Q: The target is holo-[acyl-carrier-protein] synthase from Methylacidiphilum: MDIIAVGIDLVENSRIESVLNRFGDRFLKKIYRETELAYCFSMTNPIPHLSARFAAKEAVIKALGSPIAYWKDIEVFSKKNRAPQLFFHGEVLKLSSSRGVSSTYISLSHCRSTSAAVVILTG

The starting design is a 63-residue minibinder: DEEIYDEVFQLAYEIDNSLLDFIEAVLDGDPDKYYEVELNGKKYRVFAEDEGDNIRIKVEEIN

Folding the sequences together gives this model.
């Protein structure tokens, strides 16, 4: 097993909140899968969770180094009291596989102002 | 040809470390936001398009 790529991203929670307030479902439906929305909106304040998932998607894009075809091909799967998992679909799965990626690791964190994601792609 | 576009995309990411500005611009109805990147004497643009259920980031050469 080798580390193929690492990606990290920070997202200001207020930026996500602003985009959500201005565009609502037009933003959400283009970026997040329904499973991600269900989890985030189950939380008392969904904003840092939405921000962390956006950061995770950007971290993957940076790690792969290519324009992605579809934001929803990068899925952050979450359950209460469990570490998040990262799943690739569609064209992102094809791209990552062609780069030798067979396993993924993710960690998320946030404070009041900022959310962060780190991703590690291994093969 | 894909390797050049990947390199251009990576350079654009160094200018602005977030794609959220592209997403916001597309949703705002301002489709003219792009970054111009020069590589090996050629110019490229990096921009976003609204595809209905997705916003795609694209790279193309400017003649």
């Amino acid at each position: 097993m080798d580390i193929i790529a690492v990606g990290i991203d920070l997202v200001e929670n207020s930026r996500i909140e602003s985009v959500l307030n201005r565009f609502g479902d037009r933003f959400l439906k283009k970026i997040y899968r329904e499973t991600e929305l269900a989890y985030c909106f189950s939380m008392t304040n969904p904003i840092p969770h939405l921000s962390a998932r956006f950061a995770a998607k950007e971290a993957v894009i940076k790690a792969l180094g290519s324009p992605i075809a579809y934001w929803k091909d990068i899925e952050v799967f979450s359950k209460k009291n469990r570490a998040p998992q990262l799943f690739f679909h569609g064209e992102v799965l094809k791209l990552s596989s062609s780069r030798g990626v067979s396993s993924t690791y993710i960690s998320l964190s946030h404070c009041r102002s900022t959310s962060a994601a780190v991703v590690i792609l291994t093969g | 040809d894909e390797e050049i576009y990947d390199e251009v995309f990576q350079l654009a990411y160094e200018i602005d470390n977030s794609l959220l500005d592209f997403i916001e611009a597309v949703l705002d109805g301002d489709p003219d936001k792009y970054y111009e990147v020069e590589l090996n004497g050629k110019k490229y643009r990096v921009f976003a398009e609204d595809e209905g259920d997705n916003i795609r980031i694209k790279v193309e050469e400017i003649n």

How does it sit?

A: Every structure and binding effect here is computed, not measured. The binder's first helix lies along the target's G65–P67 loop. Its second helix sets L19, L20, I23 and L27 against a hydrophobic surface that includes target F27, F54, I61 and W71, while binder D21, E24 and D28 pair with target R15 and R22. A binder hairpin meets target K30 and A69–W71. Each variant is compared with the parent, the best design so far.

Q: Hypothetically, would D21→E with I23→W make predicted binding worse or better?

A: Much worse, by prediction. Binder E21 keeps the salt bridge to target R15. W23 reaches target K30 and I31 but leaves F27, and binder I55 loses its hold on target K30 and W71. The bulky indole probably crowds the neighbouring hairpin.

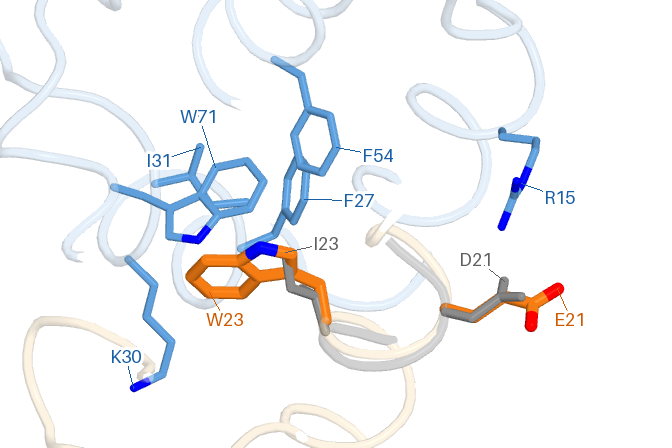
I23→W and D21→E near target R15, F27, F54 and W71, with old side chains gray, new ones orange and target residues blue. Here and below, any dashes link polar atoms that lie close in one sampled model; the discussion ignores those that don't recur across predictions.

Q: Good or bad for predicted binding: D6→S with I23→V?

A: Bad. Binder S6 hydrogen-bonds to the backbone of target G65, but gives up aspartate's bond to S66 and salt bridge to R99. V23 keeps isoleucine's partners and adds target I31, so the lost charge is the likelier cause.

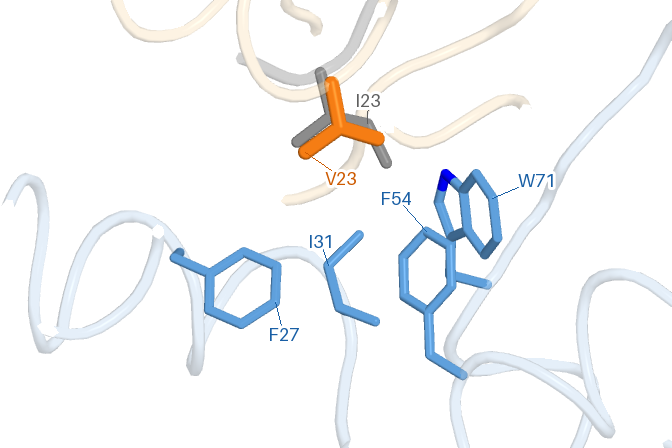
I23→V among target F27, I31, F54 and W71.

Q: Is the variant with L20→P, D50→E and I55→V predicted to be a weaker or stronger partner?

A: Far weaker, the predictions suggest. Binder P20 loses leucine's contact with target I16 and V19, and proline can distort a helix. E50 still pairs with target K30, but V55 lacks the backbone hydrogen bond to target W71. Either loss could contribute.

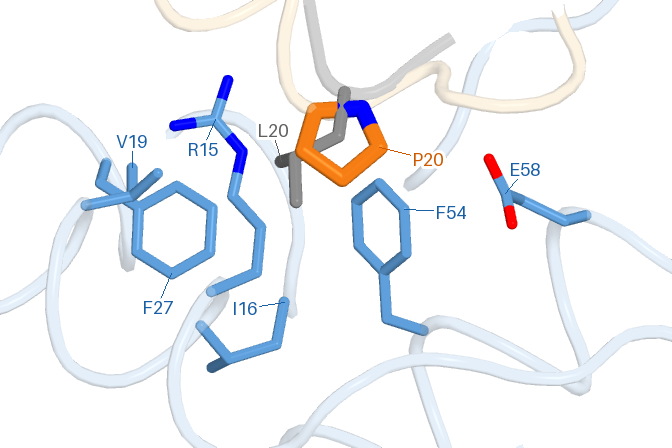
L20→P near target R15, I16, V19 and F54.

Q: Is the variant with F9→L, L20→E and D28→T predicted to bind less well than the parent?

A: Yes, much weaker binding is predicted. Binder L9 touches only target P67, where the ring spanned I61 and G65–P67, and nearby D6 loses its partners. E20 brings a negative charge into a hydrophobic site near target E58, and T28 drops the salt bridge to target R22. All three look costly.

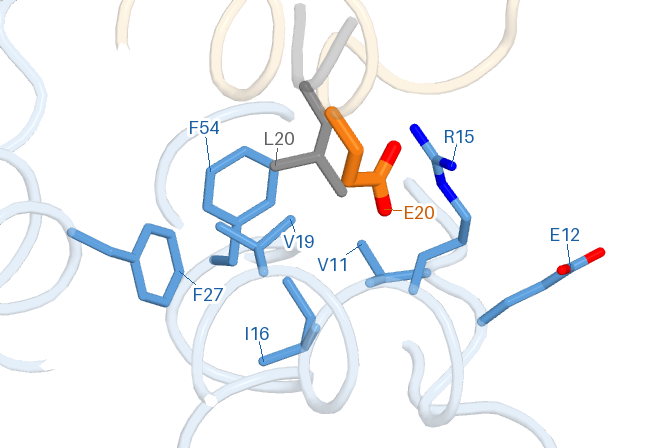
L20→E near target R15, I16, V19 and F54.

Q: Would D53→Q with V59→M make modelled binding worse or better?

A: Worse. Binder position 53 only skirts the target with either residue, and M59 gains packing on target P67. Elsewhere, binder F9 and Q10 lose target G65, and N54 loses its bond to the W71 backbone. Methionine may nudge that loop, though the contacts give no clear cause.

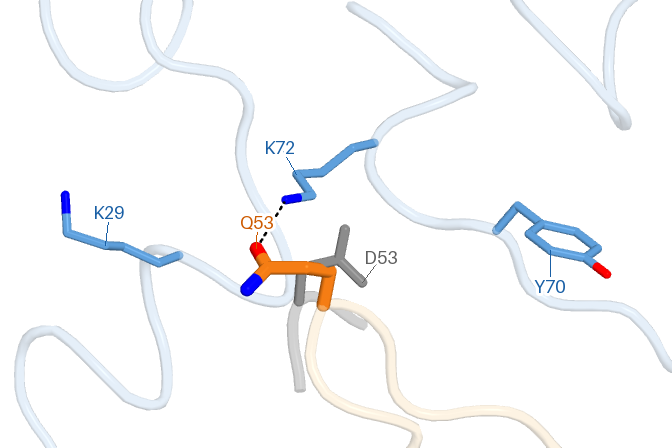
D53→Q near target K29, Y70 and K72.

Q: Are D6→Y, L19→D and N54→D predicted to be good or bad together?

A: Very bad. Binder D19 leaves target I61 and puts a carboxylate beside E58, where repulsion is likely. Y6 rests on target G65 without aspartate's links to S66 and R99, and D54 loses the hydrogen bonds to the backbone of target A69 and W71.

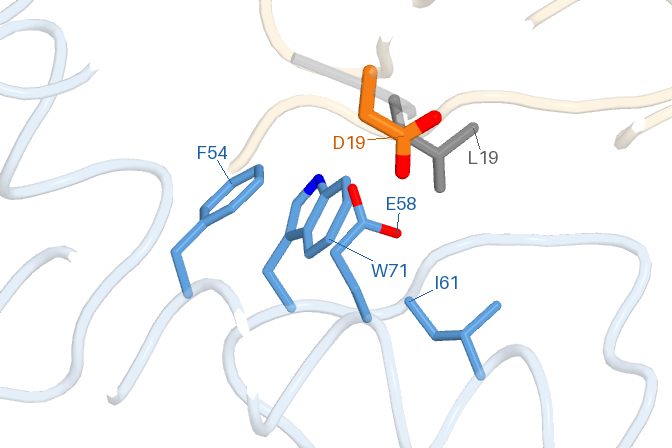
L19→D near target F54, E58, I61 and W71.

Q: Are L11→E and Y13→L expected to make a weaker or stronger partner?

A: Stronger, it appears from the models, and this variant becomes the parent. Binder position 11 makes no lasting contact either way. L13 stays against target K62 but gives up tyrosine's hydrogen bond to E58 and contact with I61. Binder N17 gains a backbone bond to target K62, and L19 now packs against E58. The smaller side chain may let its neighbours settle, but neither mutation is tested alone.

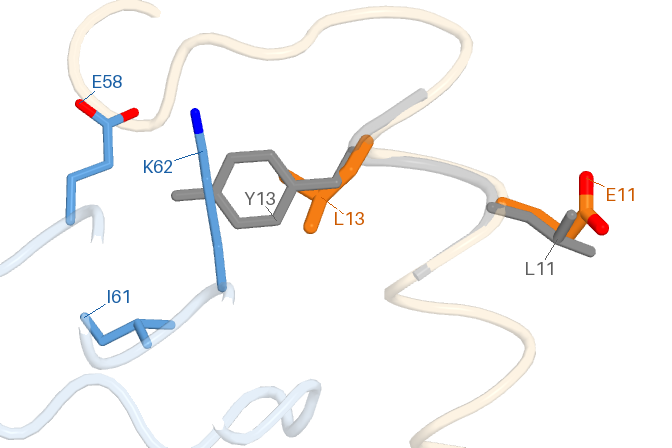
Y13→L and L11→E, with target E58, I61 and K62.

Q: Should the variant with S18→A, I23→V and D53→Q be expected to bind less well than this new parent?

A: Yes, far weaker binding is expected. Binder A18 loses only glancing contacts, and V23 keeps its packing. Q53 lacks the backbone bond that D53 makes to target K72 in this parent, and distant binder D6 lets go of target S66 and R99. These local changes do not readily explain so large a drop.

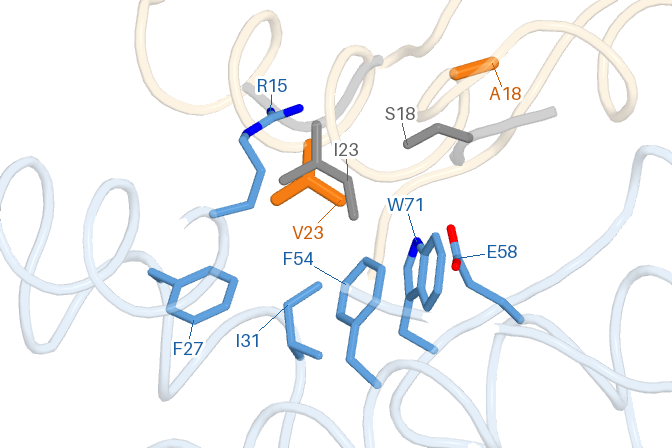
I23→V and S18→A, with target R15, F27, F54, E58 and W71.

Q: In the models, would E2→A with L20→A make binding worse or better?

A: Much worse. Binder position 2 is clear of the target before and after. A20 still touches target F54 and gains a backbone bond to E58, but no longer reaches R15 or I16. Together with the proline and glutamate variants, this suggests that the site needs leucine's hydrophobic reach.

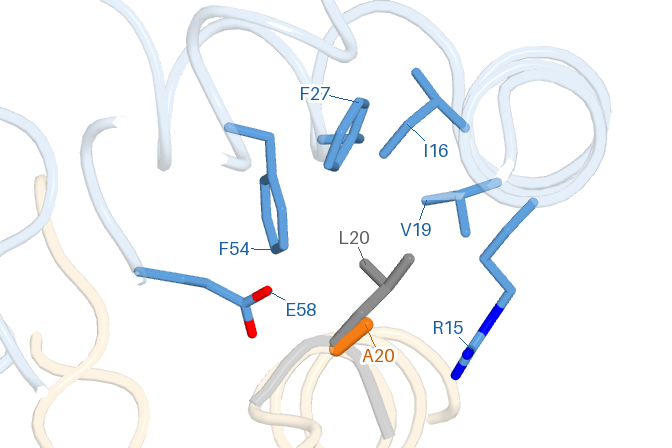
L20→A near target R15, I16, F54 and E58.

Q: Good or bad for computed binding: S18→D with V59→L?

A: Neither, so the parent stays. Binder D18 gains a salt bridge to target R15 but sits near the negative E58, and the two effects may cancel. L59 rests on target P67 as valine does.

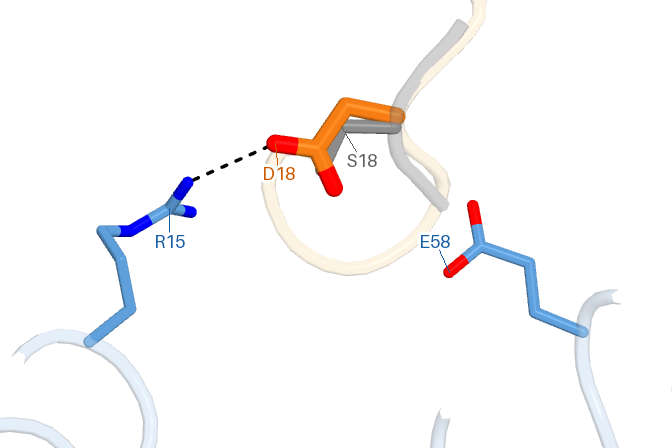
S18→D beside target R15 and E58.

Q: Is the E24→H, L27→F variant modelled as a weaker or stronger partner?

A: Far weaker, by prediction. Binder H24 packs against target V19 and F23 but forfeits the salt bridges to R15 and R22. The new phenylalanine keeps leucine's packing partners, without the backbone bond to target R26. Losing the charge between the arginines is a plausible cause.

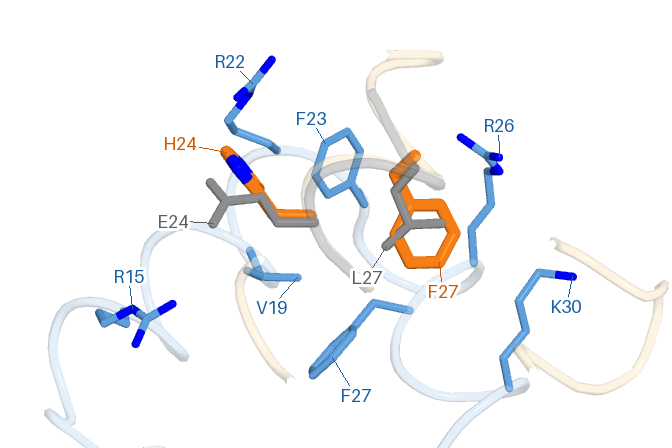
L27→F and E24→H near target R15, R22, F23, R26 and F27.

Q: Is the variant with F9→K, E24→P and I57→S predicted to bind less well?

A: Yes, much weaker binding is predicted. The binder cannot be placed reliably, so its new contacts are unknown. The mutations remove binder F9 and I57, which both cover target P67, and replace the glutamate that pairs with target R15 and R22 by a helix-breaking proline.

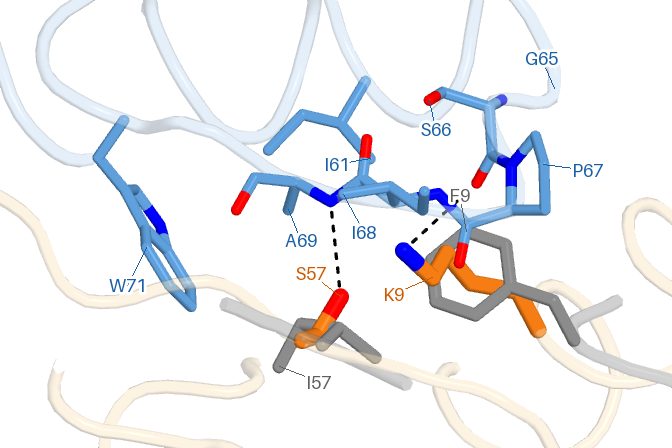
F9→K and I57→S near target I61, S66, P67 and A69.

Q: Hypothetically, would I23→V with N54→S make computed binding worse or better?

A: Neither is predicted, and the parent is kept. Binder V23 holds target F27, F54 and W71 and adds I31. S54 gives up the bond to the backbone of target A69 and the packing on Y70. Those contacts may be dispensable, or valine may offset their loss.

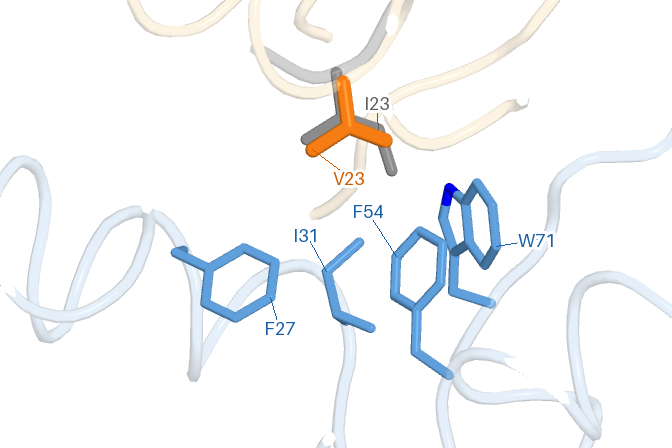
I23→V among target F27, I31, F54 and W71.

Q: Good or bad for predicted binding: E24→D, L27→H and D28→N?

A: Very bad. The shorter binder D24 reaches target R15 but not R22, and N28 offers R22 only a hydrogen bond, leaving that arginine without a salt bridge. H27 keeps target F23 and F27 but loses R26 and K30. Charge pairing and packing probably both suffer.

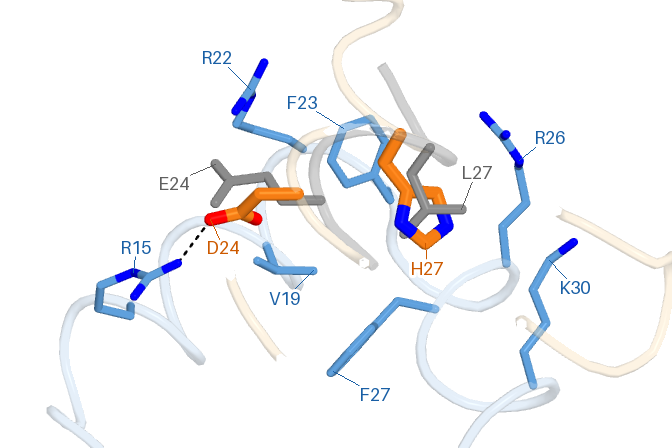
L27→H and E24→D near target R15, R22, F23, R26 and K30.

Q: Are Y5→W, F9→V and L19→F predicted to give a weaker or stronger partner?

A: A far weaker one, it appears from the models. Binder F19 keeps leucine's contacts, but V9 falls away from the target. W5 takes over packing on target G65–P67, while binder D6 loses target S66 and R99. A ring at position 5 seems a poor substitute for one at 9.

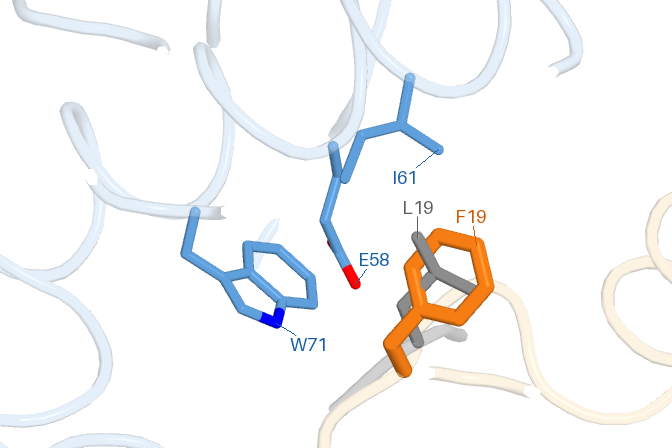
L19→F beside target E58, I61 and W71.

Q: Should the variant with L19→T and N54→D be expected to bind less well?

A: Yes, weaker binding is expected. Binder T19 adds hydrogen bonds to target E58 and W71 but stops packing against E58 and I61. D54 loses the bond to the backbone of target A69. Since the serine variant tolerates that loss, reduced hydrophobic contact at 19 is the likelier cause.

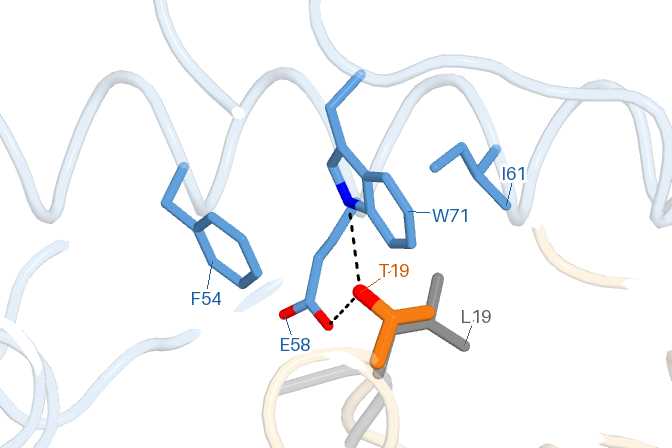
L19→T near target F54, E58, I61 and W71.

Q: Would E11→K with S18→L make modelled binding worse or better?

A: Worse. Neither new side chain stays in contact with the target, yet binder D6, Q10 and N17 lose hydrogen bonds to target S66, G65 and K62. The effect seems indirect, and the contacts do not show which mutation causes it.

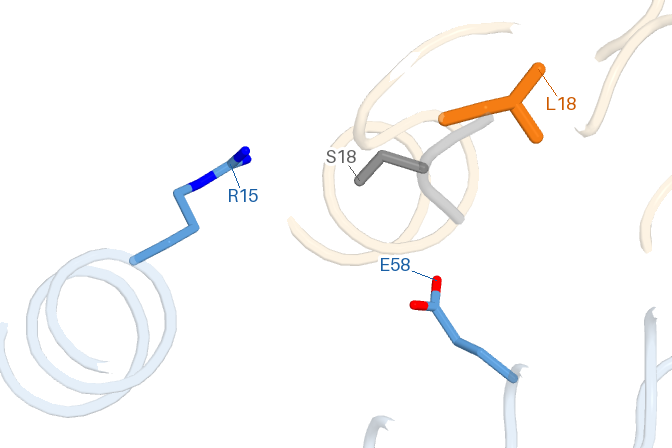
S18→L near target R15 and E58.

Q: Are E2→K, Y5→E and I23→V predicted to be good or bad together?

A: Good, and this variant becomes the parent. Binder K2 gains a hydrogen bond to target S66, where glutamate had no contact. E5 only grazes target P67, as tyrosine does, and V23 keeps target F27, F54 and W71. The new bond may help, but no mutation is isolated. Valine appears in variants with mixed outcomes, so it seems tolerated rather than decisive.

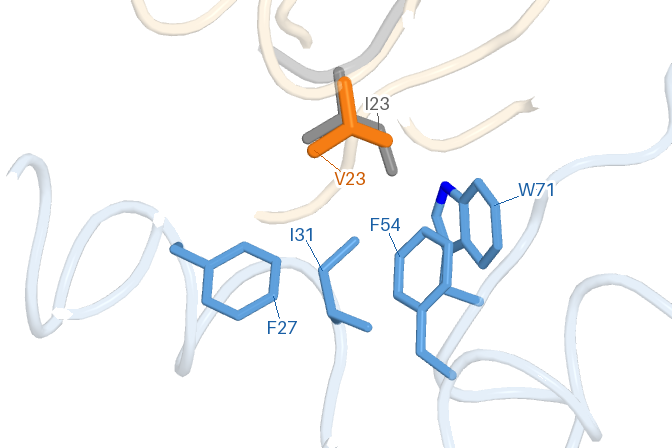
I23→V among target F27, I31, F54 and W71.

Q: Which design is best overall?

A: That last variant, carrying E2→K, Y5→E, L11→E, Y13→L and I23→V. It is predicted to bind far better than the start, with a confidently modelled interface. Its sequence is: DKEIEDEVFQEALEIDNSLLDFVEAVLDGDPDKYYEVELNGKKYRVFAEDEGDNIRIKVEEIN

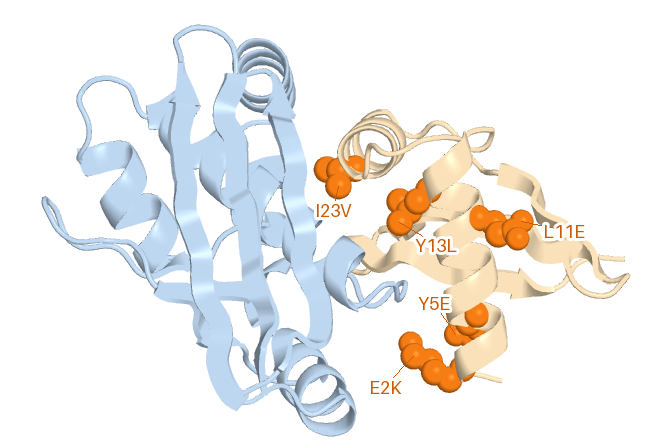
The final complex, with the target pale blue, the binder pale orange and side chains that differ from the start as orange spheres.

Q: What does this target want from a binder?

A: The predictions favor a hydrophobic second helix: leucine at binder 19 against target I61 and W71, leucine at 20 against I16 and F54, isoleucine or valine at 23, and leucine at 27 against target F23 and F27. Beside these, they favor acids at binder 21, 24 and 28 for target R15 and R22, with glutamate's length at 24 to reach both.

On the first helix, they favor phenylalanine at binder 9 over the target's G65–P67 loop and aspartate at 6 for target S66 and R99. Lysine at 2 and leucine at 13 accompany the gains. In the hairpin, the best design keeps binder D50 paired with target K30 and the I55 backbone bonded to target W71.

Most mutations come in groups, so blame is inferred, but the predictions argue against acids at binder 19 or 20 near target E58, proline in the second helix, tryptophan at 23, smaller side chains at 9 or 20, and trading hydrophobic packing for extra hydrogen bonds.